Student: The target is a YjgF-like protein from the Geoglossaceae, and the binder is a nanobody.

Target: MSALAHVTPPGSAPPYKDLFSNATIVPSGAKLAFISSQWACDSEGNLIEGGKGDYKAQAKKTWENIMIILKGLGCGMKDVAFKKNCFVEFSDDIAKVCIEGALEAIGPEEAEYFFKSANSYGGYAHFHKPDVLFMVDIVVALPN

Starting binder: EVQLVESGGGLVQAGGSLRLSCVASGIGSNLNSMAWYRQPPGNERDWVATIVNDNLFYADSVKGRFTVSRDNAKNTLYLQMNSLEPEDTATYYCWDMKKDIWGQGTLVTVSS

Where is the site?

Tutor: It spans a largely helical target surface, including K56 and residues from K96 to F115, plus the loop residues K17, D18 and L19. Every structure and binding outcome here is predicted rather than measured. Numbering is sequential along each chain, not an antibody scheme.

Student: Binder N53, in CDR2, hydrogen-bonds to target D18's backbone, while binder F57 nestles among target L19, K96, I99, E100, L103 and F115. True or false: N53->D with F57->I would cost some binding.

Tutor: True, predicted binding falls sharply, and no reliable pose emerges. Aspartate may repel target D18, and isoleucine may underfill the ring's space, but their effects cannot be separated.

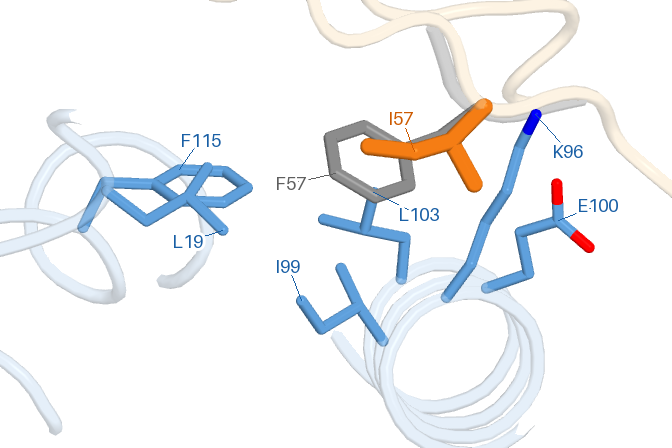
F57->I overlaid on the earlier pose, old side chain gray and new orange, with target L19, I99, L103 and F115 in blue. Only one of the repeated predictions is pictured each time, with dashes for its possible hydrogen bonds; the text follows the consensus of the predictions, so the two can differ.

Student: Binder S33, in CDR1, has no steady contact, and binder Y58 hydrogen-bonds through its backbone to target E100. Could S33->R with Y58->V loosen the grip?

Tutor: No, the modelled grip tightens, and this mutant becomes the baseline. V58 keeps the backbone bond, while R33 forms a salt bridge with target D18 and bonds to its backbone. That charge pairing plausibly helps, though neither mutation is tested alone.

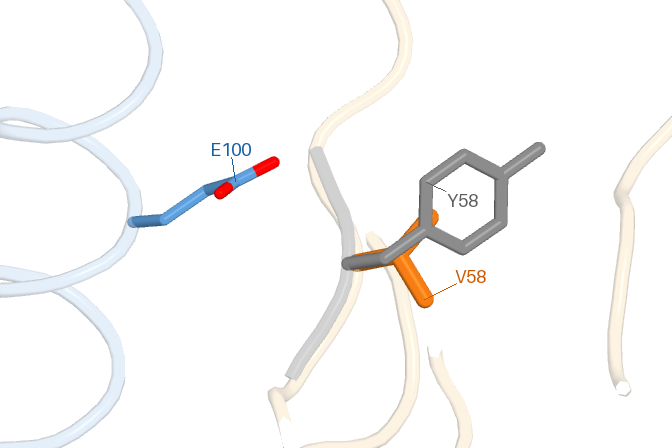
Y58->V beside target E100.

Student: Binder N55 rests on target K17 and bonds to its backbone; binder L56 grazes target K96 and E100. Does N55->H with L56->V retain, exceed or fall short of baseline binding?

Tutor: It falls short in the prediction. H55 still touches K17 but loses the hydrogen bond, which may explain the decline. V56 stays peripheral.

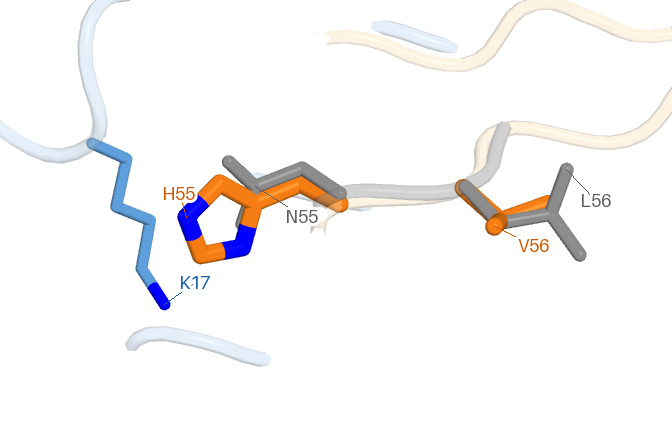
N55->H and L56->V with target K17.

Student: Binder N55 and V58 bond to target K17 and E100 respectively, and binder A59 skims target E104. Would N55->Y, V58->I and A59->N leave binding unaffected?

Tutor: No, predicted binding drops steeply. Yet Y55 touches target K17, L19 and K96 and bonds to the D92 and K96 backbones, I58 keeps its bond, and N59 meets E104. The contacts don't explain this loss.

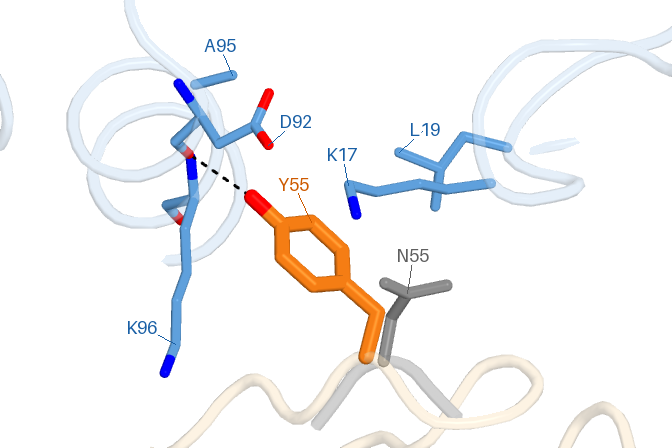
N55->Y with target K17, L19, D92 and K96.

Student: Binder R33 pairs with target D18, and binder F57 lies against target L19, I99 and L103. What affinity change is expected for R33->N with F57->L?

Tutor: A large predicted decrease, with no dependable pose. Asparagine cannot form a salt bridge, and leucine probably covers the hydrophobic patch less well than a flat ring.

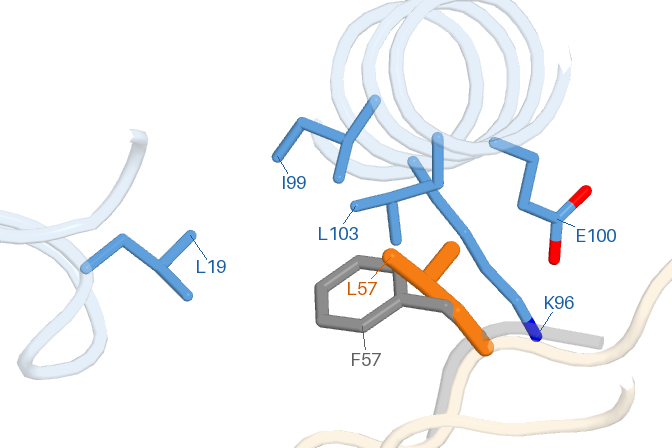
F57->L overlaid on the earlier pose, with target L19, I99 and L103.

Student: Binder R33 and N55 hold the target loop at D18 and K17, while CDR3's M97 touches target F115. True or false: R33->I, N55->L and M97->E would cost binding.

Tutor: True, the computed loss is large, and the binder's placement is uncertain. Two hydrogen-bonding side chains turn greasy and a charge arrives beside an aromatic ring; any of these could hurt.

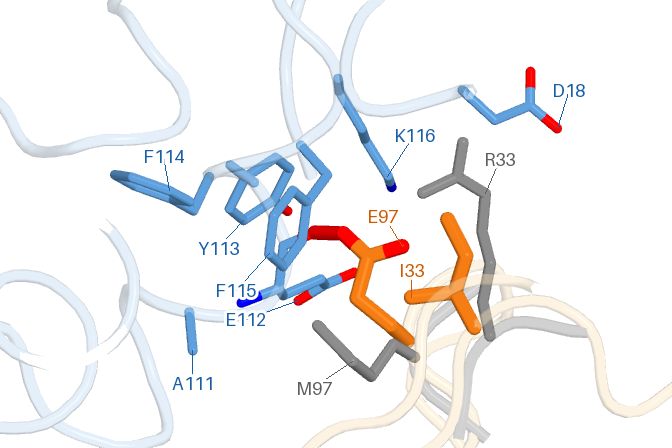
M97->E and R33->I with target D18, E112 and F115.

Student: Binder N55 bonds to target K17, F57 covers the hydrophobic patch, and A59 brushes target E104. Could N55->T, F57->W and A59->V weaken the hold?

Tutor: Yes, the predicted hold weakens greatly, leaving no trustworthy pose. Tryptophan may be too bulky here, although the other mutations could also be responsible.

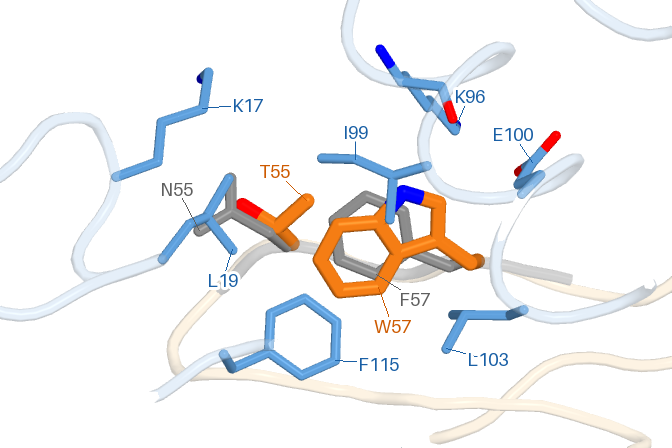
F57->W and N55->T overlaid on the earlier pose, with target K17, L19, I99 and L103.

Student: Binder V58 bonds to target E100, and CDR3's D100 sits against the like-charged target E112. How does V58->K with D100->H compare with the baseline?

Tutor: It exceeds it in predicted binding and becomes the baseline. K58 keeps the backbone bond, H100 leans on target E109, and binder T50 meets target L103, though binder R33 leaves D18. Relief of charge repulsion is a plausible contributor.

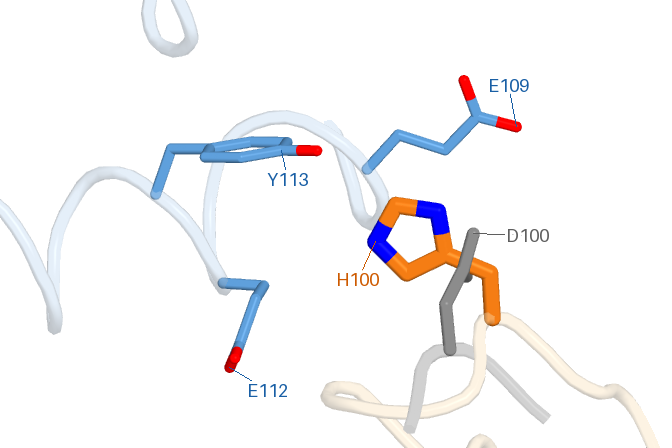
D100->H with target E109, E112 and Y113.

Student: Binder R33 now pairs with target E112 and bonds to target F115's backbone. Binder N53 bonds to target D18's backbone, and F57 covers its patch. Would R33->K, N53->E and F57->L leave binding unchanged?

Tutor: No, computed binding plunges, and no pose is convincing. Glutamate may repel D18, lysine offers fewer hydrogen bonds than arginine, and the ring is gone again.

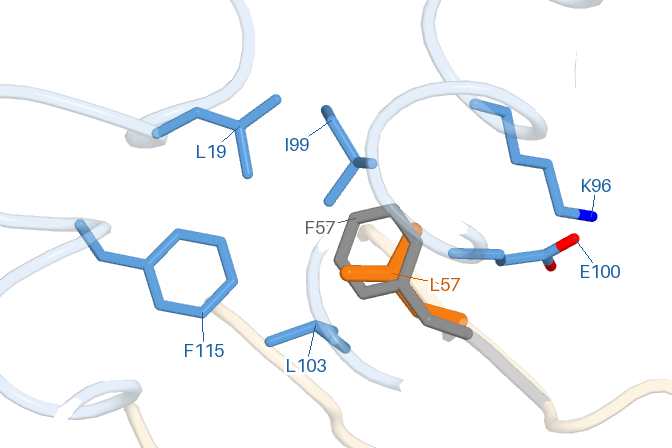
F57->L with target L19, I99, L103 and F115.

Student: Binder S29, in CDR1, has no steady partner, L56 grazes target K96 and E100, and H100 touches target E109. What is expected of S29->A, L56->R and H100->K?

Tutor: An increase in predicted affinity, so all three enter the baseline. A29 remains uninvolved, R56 stays peripheral, and K100 only skims target E109 and Y113. Binder K58 gains a backbone bond to target K56, while binder K63 moves from that lysine and loses its salt bridge to target E100. Added positive charge may suit this acidic surface, but direct contacts explain little.

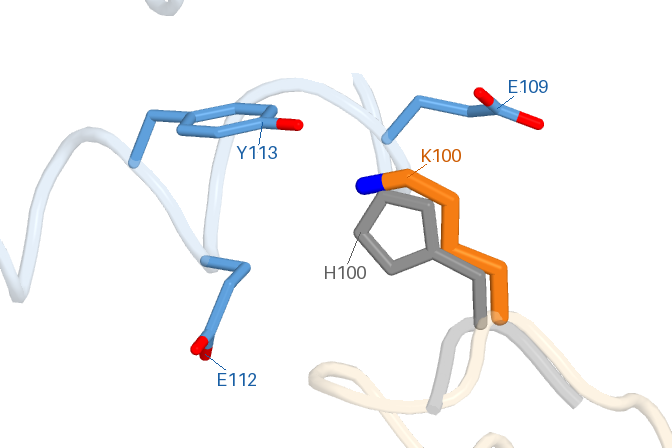
H100->K with target E109, E112 and Y113.

Student: Binder R33 engages target E112, F115 and K116, and F57 spans the patch from target L19 to L103. True or false: R33->H with F57->H would cost binding.

Tutor: True, predicted binding is far weaker. H33 hydrogen-bonds to E112 without a salt bridge, and H57 loses target L19 and F115. Histidine seems too short at one position and too polar at the other.

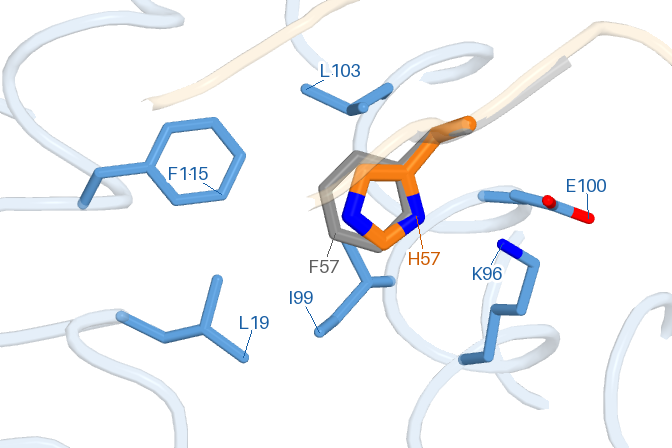
F57->H with target L19, I99, L103 and F115.

Student: In CDR2, T50 touches target L103, F57 covers the patch, and A59 brushes target K56 and E104. Could T50->K, F57->P and A59->V loosen the grip?

Tutor: Yes, the modelled grip loosens drastically, with no reliable placement. Proline may distort the binder's backbone, and lysine brings charge toward a hydrophobic residue.

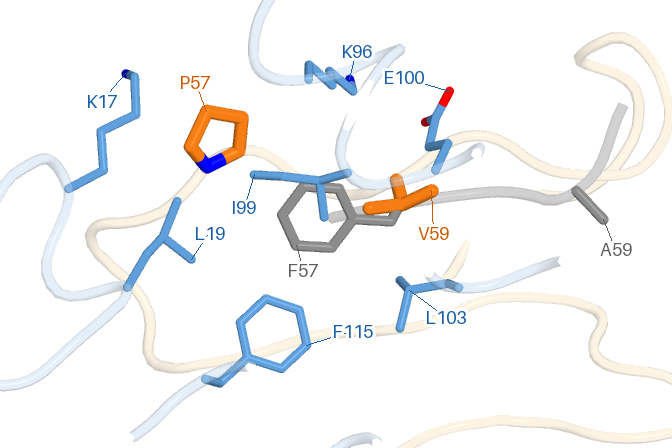
F57->P and A59->V overlaid on the earlier pose, with target L19, I99, E100 and L103.

Student: With binder R33 on target E112 and F57 on the patch, does R33->K with F57->P match, exceed or trail the baseline?

Tutor: It trails far behind in predicted binding, and its pose is unresolved. Lysine preserves the charge, so proline is the likelier culprit, though neither mutation is isolated.

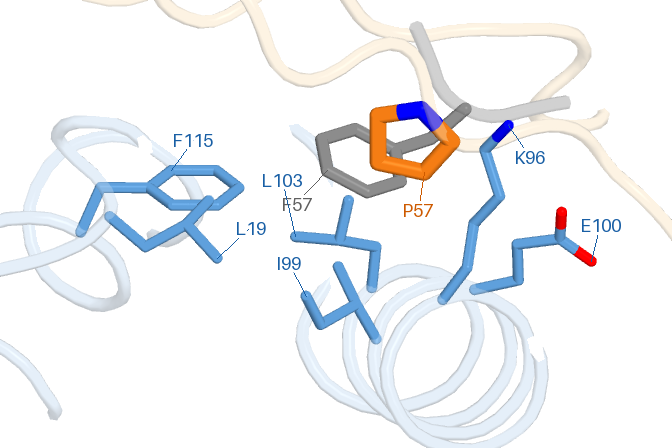
F57->P with target L19, I99, L103 and F115.

Student: Binder R33 holds target E112 and F115, while binder K100 skims target E109 and Y113. Is binding unaffected by R33->S with K100->N?

Tutor: No, it is predicted to drop heavily, even with binder F57 intact. S33 finds no steady partner, and N100 hydrogen-bonds to E112. That neutral bond apparently cannot make up for losing arginine's contacts and two positive charges.

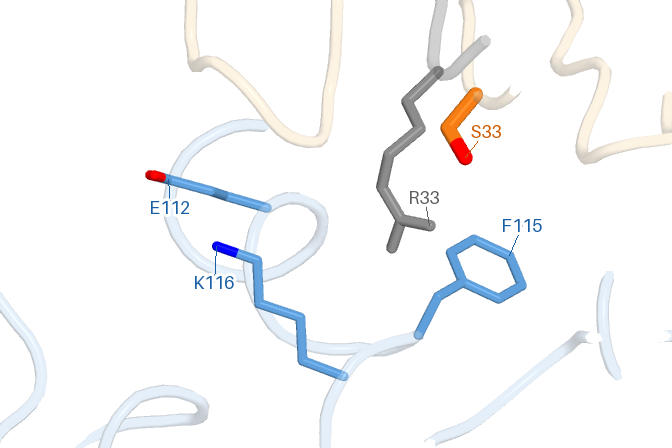
R33->S with target E112, F115 and K116.

Student: CDR2's V52 rests on target L19 and F115, and binder K100 lies near target E109. What change is expected for V52->F with K100->T?

Tutor: A large decrease in computed affinity. F52 keeps both neighbours and T100 bonds to target E112, but binder R33 loses its links to E112 and F115. The larger ring may displace the arginine.

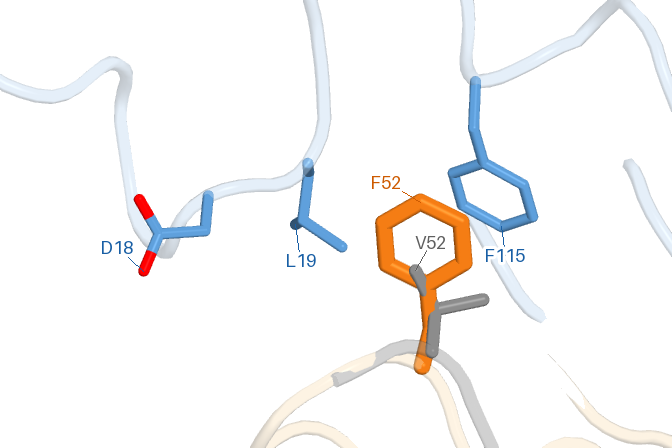
V52->F with target D18, L19 and F115.

Student: Starting from those same V52 and K100 contacts, true or false: V52->W with K100->M would cost binding.

Tutor: True, predicted binding falls, though less severely. W52 trades target L19 for contact with E112 and a bond to D18's backbone, and M100 touches target E109. Binder R33 loses its bond to target F115, and binder T50 leaves target L103. Crowding may again matter, as may the lost charge.

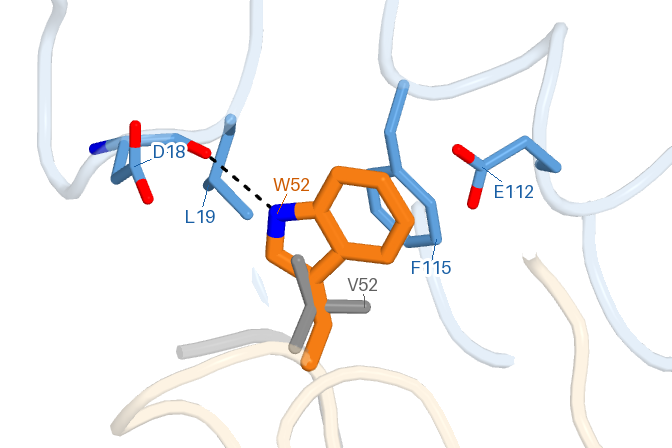
V52->W with target D18, L19, E112 and F115.

Student: Which design is best overall?

Tutor: The baseline carrying S29->A, S33->R, L56->R, Y58->K and D100->K. It is predicted to bind far better than the starting design, with a confidently modelled interface.

Its sequence: EVQLVESGGGLVQAGGSLRLSCVASGIGANLNRMAWYRQPPGNERDWVATIVNDNRFKADSVKGRFTVSRDNAKNTLYLQMNSLEPEDTATYYCWDMKKKIWGQGTLVTVSS

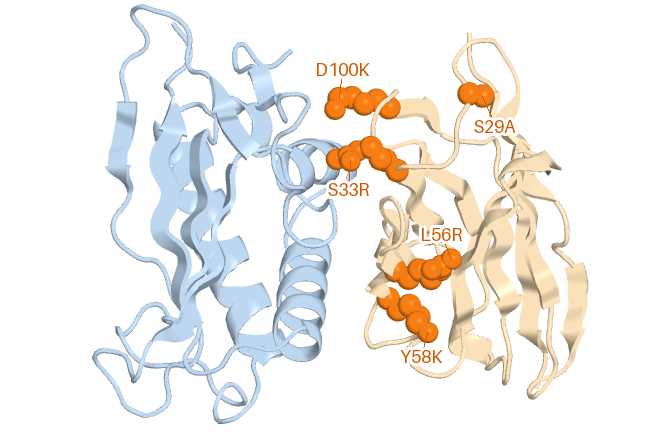
The whole final complex, target pale blue and binder pale orange, with side chains that differ from the start as orange spheres.

Student: What does this target want from a binder?

Tutor: The predictions favor phenylalanine at binder position 57, against target L19, I99, L103 and F115, with a compact valine at 52. They favor arginine at 33 to reach target E112, and asparagines at 53 and 55 to bond to the target loop's backbone. Binder position 58 bonds through its backbone and accepts varied side chains. The binder's W47 covers target L103, its Y37, W95 and W102 surround target P108, and its M97 meets target F115, though of these only M97 is ever mutated.

Because mutations come in groups, individual preferences remain inferences. Overall, the predictions favor positive charge at binder positions 56, 58 and 100, and disfavor replacing F57, enlarging V52, shortening R33 or placing acidic side chains near target D18 and E112.